Changing a nanobody against a Bacillaceae acyl carrier protein

Target, acyl carrier protein: MDKVFIKIINTYLQEELCFDTKDTDLKELGLDSLASIELLLELEEMYDITFPDELLTEDTFSSGSNLWGVLNNLKENSEAS

Starting binder, a nanobody (VHH): QVQLQESGGGSVQAGGSLTLSCAASGYTYDLRAIGWFRQAPGKENEGVAAISTRKGPTTYADSVKGRFTISRDNAKDTVYLRMNSLKPEDTAIYYCASRRYDREYPNGPRYWGQGTQVTVSS

Folding the sequences together gives this model.
Amino acid sequence: MDKVFIKIINTYLQEELCFDTKDTDLKELGLDSLASIELLLELEEMYDITFPDELLTEDTFSSGSNLWGVLNNLKENSEAS
Amino acid sequence: QVQLQESGGGSVQAGGSLTLSCAASGYTYDLRAIGWFRQAPGKENEGVAAISTRKGPTTYADSVKGRFTISRDNAKDTVYLRMNSLKPEDTAIYYCASRRYDREYPNGPRYWGQGTQVTVSS
């Protein structure tokens, strides 16, 4: 996951997302319901993507790694063709 | 310069329903999301639900999924929390909260309403 993503997500967490916490549930790092929405909207603007409703699941927010994976797949699909 | 005002609280028996409203006023165009939080006596404040003020998702705490529904009006000035199948453990002061979006300072302070009491008796 890239440095911009890490910087953005860390503004919404109480504990740092880093290599040691990349698989920790984001709720355990301090991400609440409101911050979750704010984070998604900032990522959509920064990466020029849209999160489809079907990808906004508890599993997507189960770790920073999972969220990055979903985001990166959306980036690659928008750049295809 | 943003004011949030909750309404719709009250007393209801277990299994009952209430709908809360959060009216946002003032300079609201920078608000990206509005959330509901609650604080029961002797407990910490917990997030309940949140909704985007633009097109986008909603989120819910696990404890209220399937029972509570968050929605907003078309003007994005009022957010509603419909609470069904209420339980005594839902008794709390309910607050709505938001944050002004600023790309340079995205983790700025939240605006909070005054709170509305919800009491669920068995």

The site is mostly helical. The target's Leu34, Ile37, Leu40, Leu41 and Leu56 form a hydrophobic surface, bordered by acidic residues that include Asp32, Glu38 and Glu45, with Thr11 and Tyr12 to one side. All three of the nanobody's CDR loops and part of its framework meet the target. Numbering runs sequentially along each chain, without an antibody scheme.

Every structure here, and every verdict on binding, comes from computation rather than measurement. Each round changes the parent, meaning the best design so far, and is compared with it.

Round 1. The R32Y/S52P/P57Q/T58I variant's predicted grip on the target is far looser than before. In the parent, Arg32 of CDR1 lies against the target's Leu41 and forms a salt bridge with Glu45, while Pro57 of CDR2 rests on Ile37 and Leu56. Tyrosine removes the charge, and glutamine brings a polar group to a hydrophobic surface. The variant cannot be placed reliably, so these explanations remain inferences.

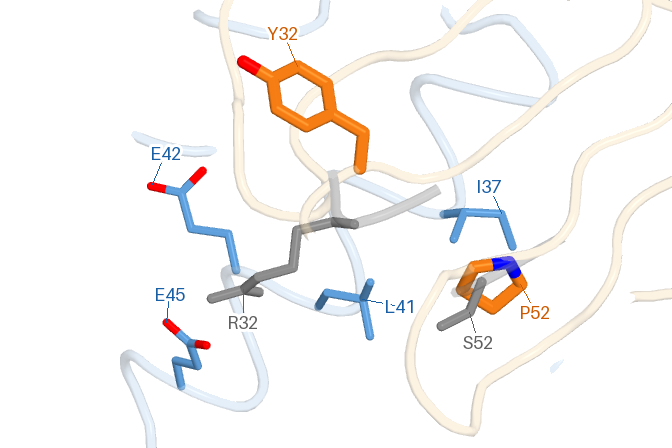
R32Y and S52P, laid onto the parent's pose near the target's Ile37, Leu41, Glu42 and Glu45, with old side chains gray, new ones orange and target residues blue. In every panel, a dashed line is a polar contact in that particular model; the description keeps to bonds found in a majority of the models.

Round 2. With S52L/A97I in place, predicted binding falls steeply. The binder's Ser52, in CDR2, only grazes the target's Ile37 and Leu41, and Ala97, in CDR3, grazes Leu34. Larger hydrophobic groups might extend such contacts, but no dependable complex emerges, perhaps because one or both lack room.

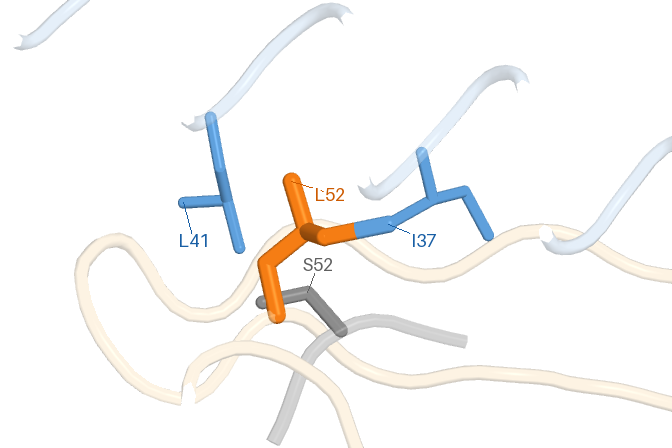
S52L beside the target's Ile37 and Leu41.

Round 3. The R32Y/S52M/N107Q/R110L variant's modelled engagement with the target likely fades, and by a wide margin. Its pose is uncertain, but it gives up the charges that pair binder Arg32 with target Glu45 and binder Arg110 with target Asp32. It also lengthens Asn107 of CDR3, which hydrogen bonds to the backbone of the target's Thr11 in the parent.

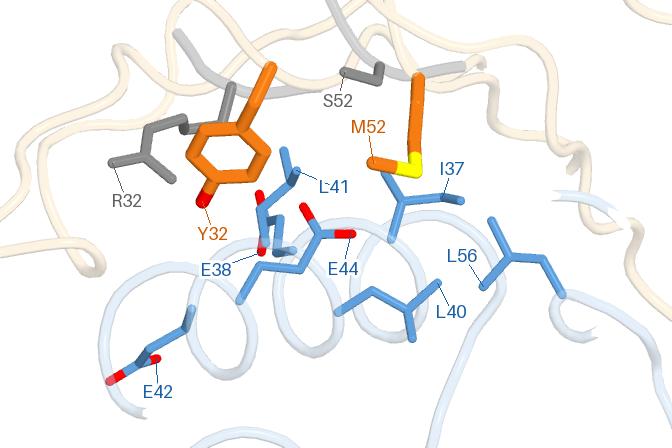
R32Y and S52M near the target's Ile37, Glu38, Leu41 and Glu42.

Round 4. For G35E/P57L/Y101T/P106D, the prediction is a large regression from the parent. The binder's Gly35, in CDR1, lies just at the target's Leu34, and Tyr101, in CDR3, hydrogen bonds to Glu45. Threonine may be too short to keep that bond, and the new carboxylates face an already acidic target. Without a trustworthy pose, the effects cannot be separated.

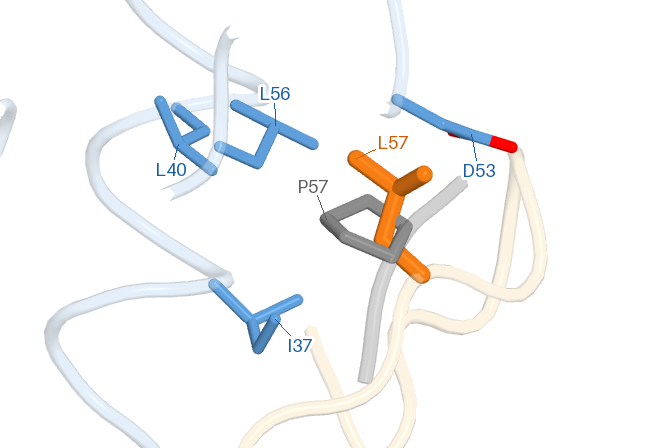
P57L, laid onto the parent's pose near the target's Ile37, Leu40 and Leu56.

Round 5. The A33V/R99H pair is predicted to underperform the parent. The binder's Ala33, in CDR1, touches the target's Ile37, and Arg99, in CDR3, forms a salt bridge with Glu38. Histidine is shorter and mostly neutral, so it probably cannot replace that bridge. The variant's position is unresolved, leaving the valine's contribution unknown.

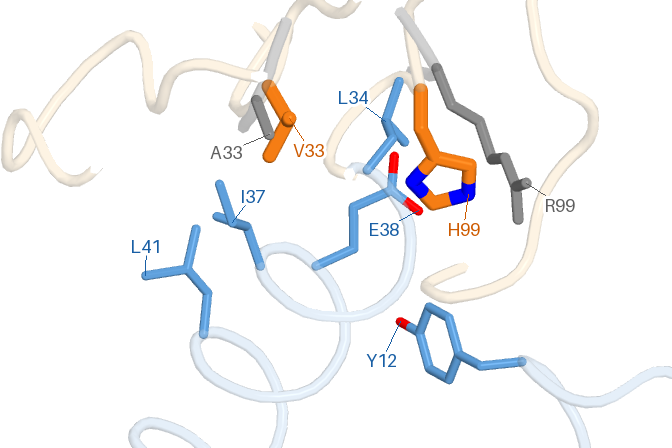
A33V and R99H near the target's Leu34, Ile37 and Glu38.

Round 6. The I34S/P106Y variant's grip is computed to be looser than the parent's, and its pose is unreliable. The binder's Ile34, in CDR1, makes little target contact, but this position usually supports an antibody domain's core, which serine would do poorly. Replacing Pro106, which rests on the target's Thr11, may also loosen CDR3.

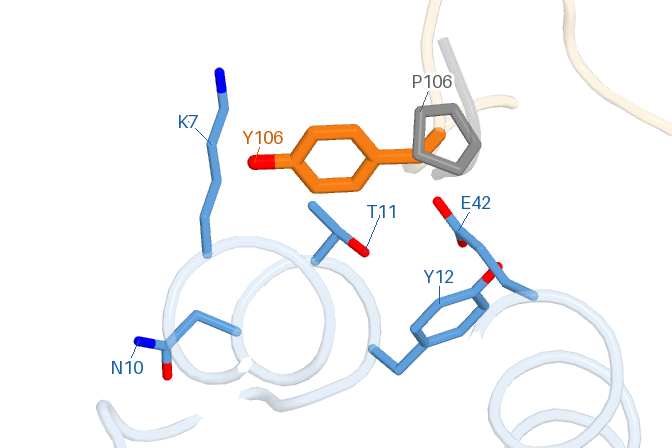
P106Y, laid onto the parent's pose near the target's Thr11 and Tyr12.

Round 7. With G35R/R99K/R103S/R110E in place, modelled binding drops sharply, and no convincing complex forms. Glutamate at binder position 110 would set a negative charge where arginine pairs with the target's Asp32. A long arginine at position 35 may also crowd the target's Leu34, which the parent's glycine just reaches.

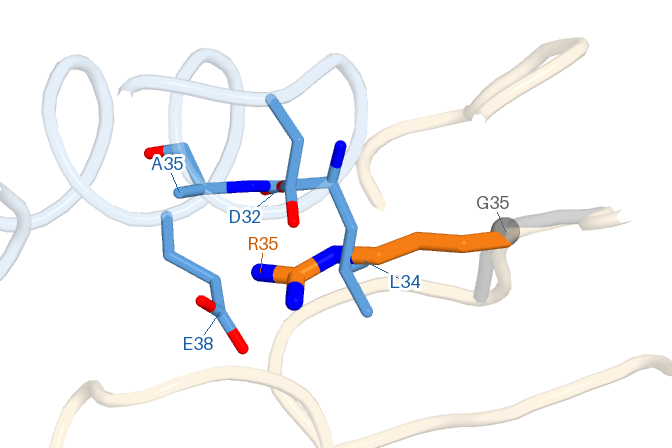
G35R, laid onto the parent's pose near the target's Asp32, Leu34 and Glu38.

Round 8. The P57M/T59L variant's engagement likely intensifies, according to the prediction. In CDR2, Met57 keeps proline's contacts with the target's Ile37 and Leu56 and extends to Leu40 and Leu41. Leu59 gives up threonine's hydrogen bond to the target's Ser33 backbone but lies against Ser36, Ile37, Leu56, Thr57 and Phe61. The binder's Ser52 settles on Leu41 and its Lys55 pairs with Glu44, while framework salt bridges to Lys27 and Glu58 disappear. Broader hydrophobic coverage appears to outweigh the polar losses. Both changes are carried forward.

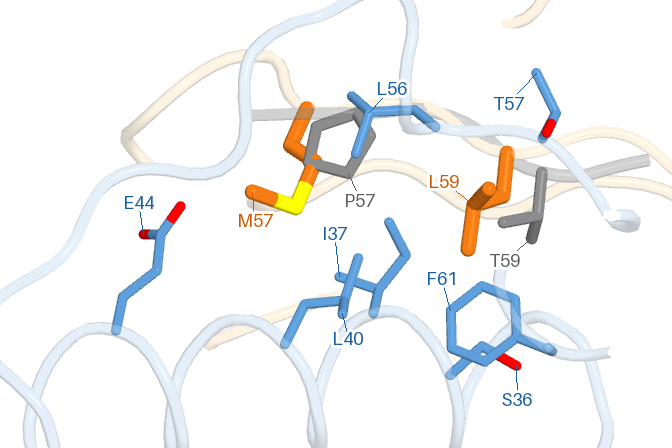
P57M and T59L among the target's Ile37, Leu40, Leu56 and Phe61.

Round 9. G35W/P106T gives a large predicted regression from the new parent, with no settled pose. Tryptophan, like glutamate and arginine before it, may not fit where the binder's Gly35 approaches the target's Leu34. Threonine also replaces a proline that now touches both Thr11 and Tyr12 of the target.

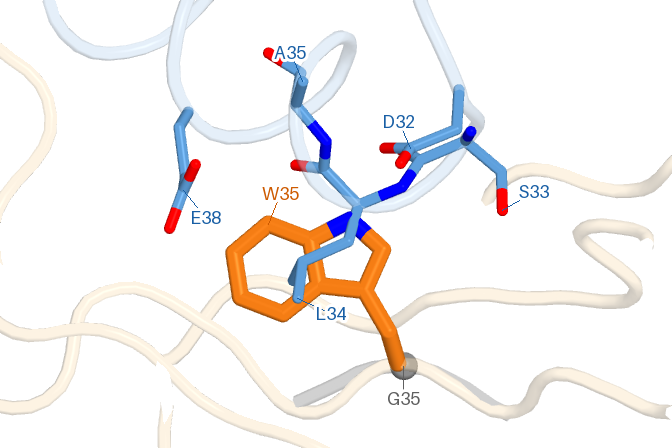
G35W, laid onto the parent's pose near the target's Asp32, Ser33 and Leu34.

Round 10. The L59W/A97W pair is expected to underperform the parent. The binder shifts, and its Trp59 meets the target's Ile37 and Leu40 but loses leucine's reach to Leu56 and Phe61. Trp97 contacts Leu34 and Ile37 and hydrogen bonds to Glu38. Although the binder's Ser52 and Lys55 gain hydrogen bonds to Glu45, its Arg32 loses both Glu45 and Leu41. The large rings seem to make new contacts by displacing useful ones.

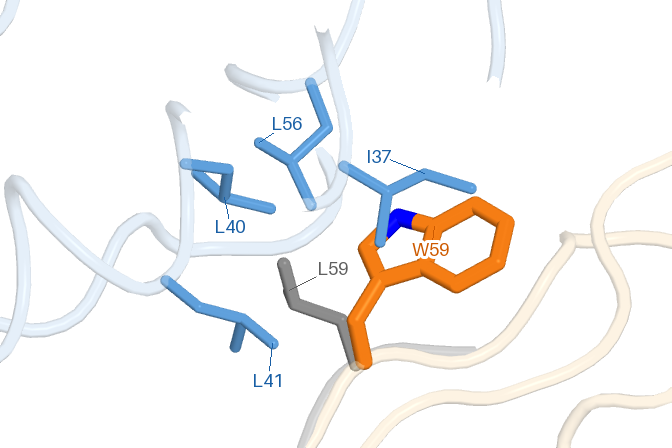
L59W near the target's Ile37, Leu40 and Leu56, with the parent laid onto the new pose.

Round 11. The A50P/R110Y variant's predicted grip is tighter than before. In CDR2, Pro50 retains alanine's contacts with the target's Ser33 and Leu34 and adds Ile37. In CDR3, Tyr110 exchanges the salt bridge to Asp32 for a hydrogen bond and lies against both Asp32 and Leu34. The binder's Arg32 and Tyr101 also reach Glu42, while its Ala33 eases off Ile37. A closer fit around the target's Leu34 may explain the gain. The pair joins the parent.

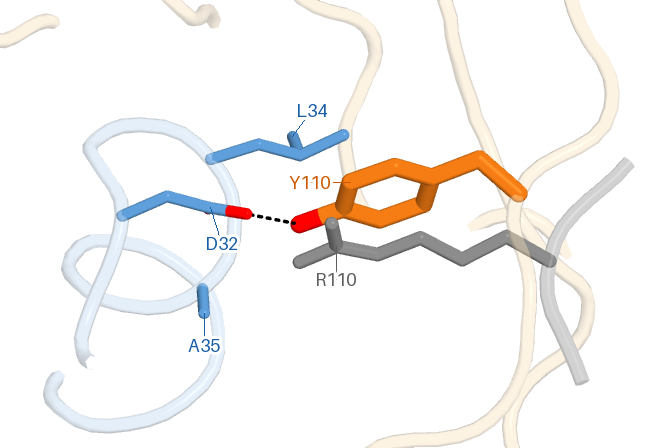
R110Y beside the target's Asp32, Leu34 and Ala35.

Round 12. With R32S/S52G/R99K/Y110L in place, computed binding falls. The binder's Ser32 touches the target's Glu38 but loses arginine's hold on Leu41, Glu42 and Glu45, and Gly52 also lets go of Leu41. Lys99 keeps a positive charge yet moves from Glu38 to Asp32. Leu110 preserves the packing but cannot hydrogen bond. Together, these lost interactions probably account for the decline.

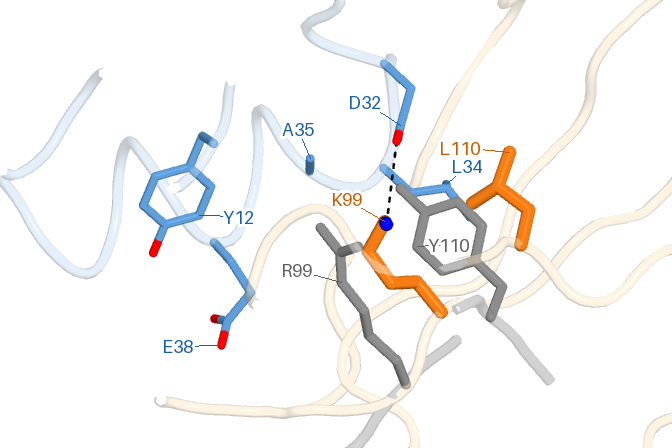
R99K and Y110L near the target's Asp32, Leu34, Ala35 and Glu38.

Round 13. The D30S/A33V/T53I/K55S variant's modelled engagement likely strengthens. The binder's Val33 fits against the target's Leu34, Ile37 and Glu38, which alanine only skims in the parent. Binder positions 30 and 53 make no steady contact before or after, and Ser55 gives up the salt bridge to Glu44. Asn107 regains its hydrogen bond to the target's Thr11, while the bonds to Glu42 lapse. Valine offers the most direct explanation, which would point to R99H as the liability in round 5, but neither is tested alone. All four changes are kept.

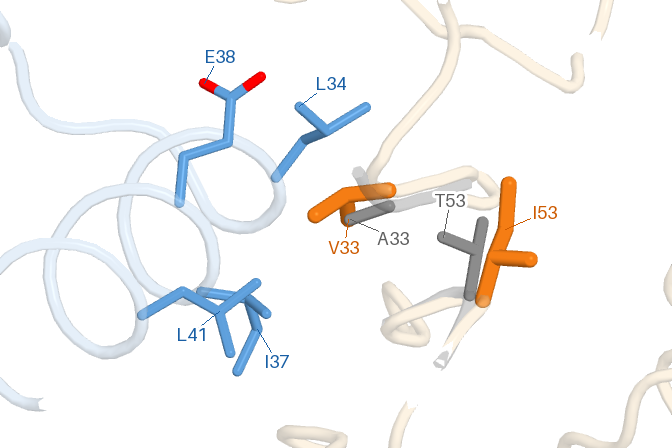
A33V and T53I, with the target's Leu34, Ile37, Glu38 and Leu41.

Round 14. For I34S/T58A, the computed result is a large regression from the parent. Both binder positions are marginal to the interface before and after, so their own contacts do not explain it. Elsewhere, the binder's Arg32 leaves the target's Leu41, and contacts around Phe37 and Leu59 of the binder rearrange. As in round 6, weaker internal support is a possible cause.

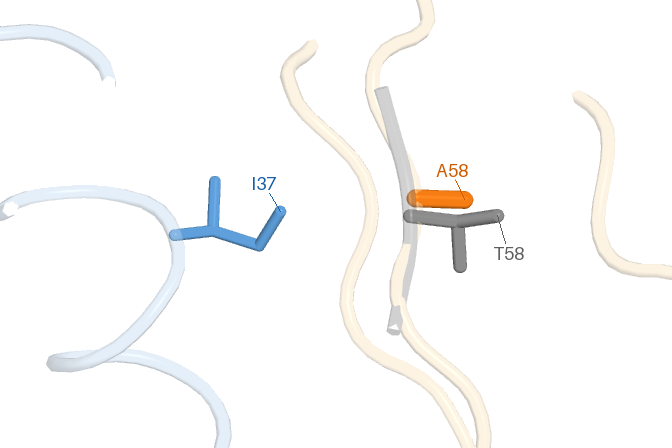
T58A beside the target's Ile37.

Round 15. The P50S/P106E pair is predicted to underperform the parent by a long way. The binder's Ser50 hydrogen bonds to the target's Ser33 and the Leu34 backbone, but loses proline's packing against those residues and Ile37. Glu106 makes no lasting contact where proline touches Tyr12, and the binder's Arg32 slips off Leu41. The new hydrogen bonds apparently cannot repay the lost packing.

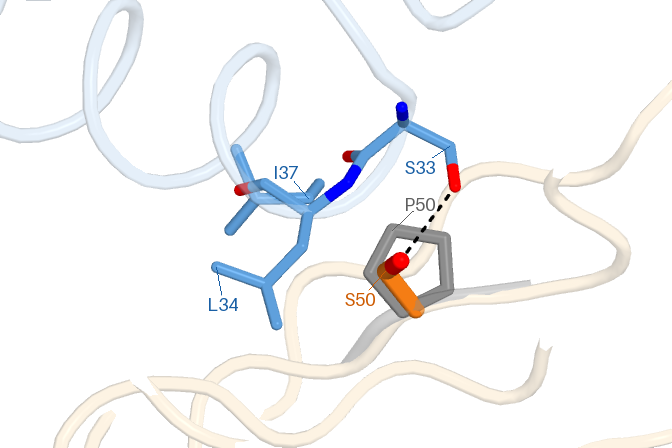
P50S beside the target's Ser33, Leu34 and Ile37.

Round 16. The V33L/S55G/T58S/L59F variant's expected grip is much looser than before, and it cannot be positioned with confidence. The binder's Val33 and Leu59 already fit against the target's Ile37 and its neighbors, so larger replacements may overfill the space. Glycine at position 55 could also make CDR2 more flexible.

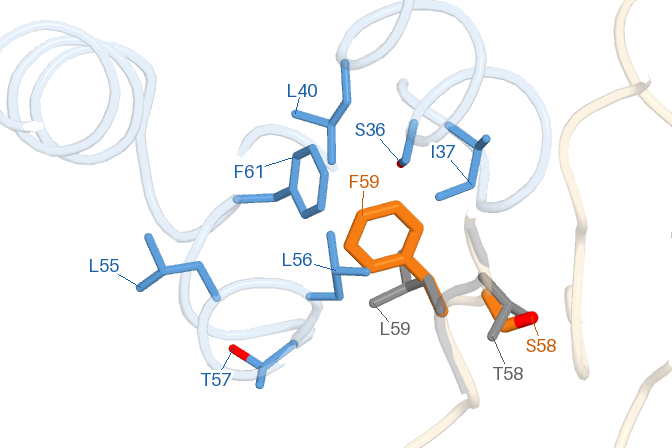
L59F and T58S, laid onto the parent's pose near the target's Ile37, Leu56, Thr57 and Phe61.

Round 17. With P50H/R99V in place, predicted binding falls a long way. Histidine brings a larger, polar ring to where the binder's Pro50 fits against the target's Ser33, Leu34 and Ile37, and valine cannot form a salt bridge with Glu38. Either could contribute, as no reliable pose distinguishes them.

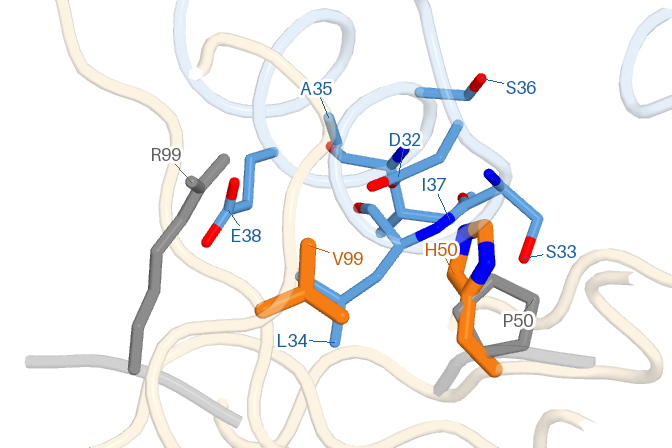
P50H and R99V, laid onto the parent's pose near the target's Ser33, Leu34, Ile37 and Glu38.

Round 18. The S52M/R99Y variant's computed engagement likely fades markedly, and its placement is unclear. Methionine may be too long where the binder's Ser52 already touches the target's Leu41. Tyrosine removes the charge that pairs binder position 99 with the target's Glu38.

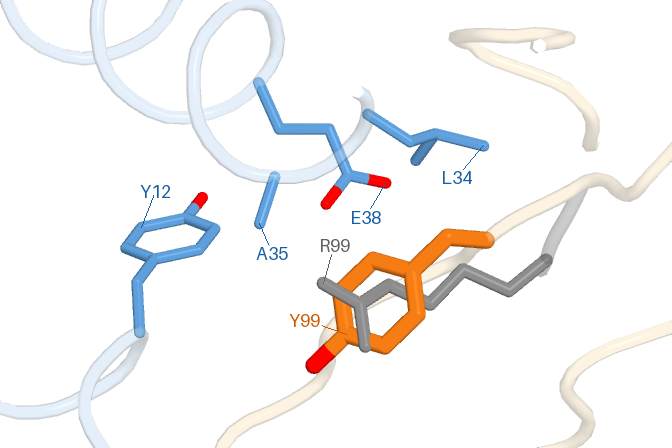
R99Y, laid onto the parent's pose near the target's Tyr12, Leu34 and Glu38.

The best design overall comes from round 13 and carries D30S/A33V/A50P/T53I/K55S/P57M/T59L/R110Y. It is predicted to bind far better than the starting nanobody, and its interface is modelled with confidence.

Final binder: QVQLQESGGGSVQAGGSLTLSCAASGYTYSLRVIGWFRQAPGKENEGVAPISIRSGMTLYADSVKGRFTISRDNAKDTVYLRMNSLKPEDTAIYYCASRRYDREYPNGPYYWGQGTQVTVSS

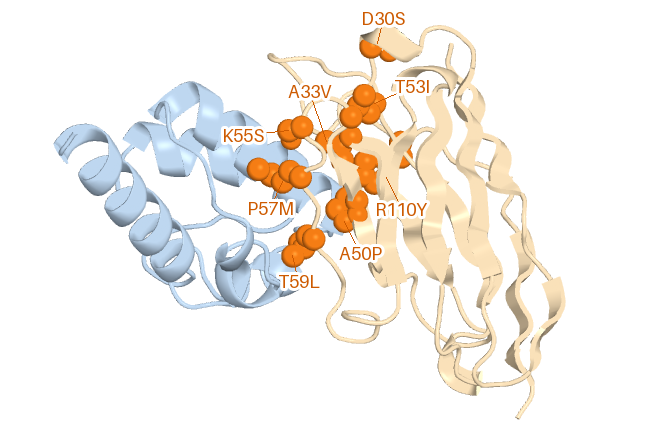
The whole final complex, with the target pale blue, the binder pale orange and the side chains that differ from the start as orange spheres.

On this target, the predictions favor moderately sized nonpolar side chains over the surface running from Leu34 and Ile37 to Leu41, Leu56 and Phe61. The binder supplies Val33, Pro50, Met57 and Leu59, alongside framework Phe37. At the acidic border, they favor binder Arg32 facing Glu45, Arg99 facing Glu38, and Tyr110, which both hydrogen bonds to Asp32 and covers Leu34. The binder's Pro106 and Asn107 hold the edge at Tyr12 and Thr11.

Because changes always come in groups, preferences at single positions are inferences. The predictions favor keeping the binder's Gly35, Ser52 and Ala97 small, and leaving Ile34 and Thr58 alone despite their slight contact with the target. They disfavor aromatic bulk at position 59, polar replacements for Pro50, new negative charges facing the target, and the loss of arginine at position 32 or 99.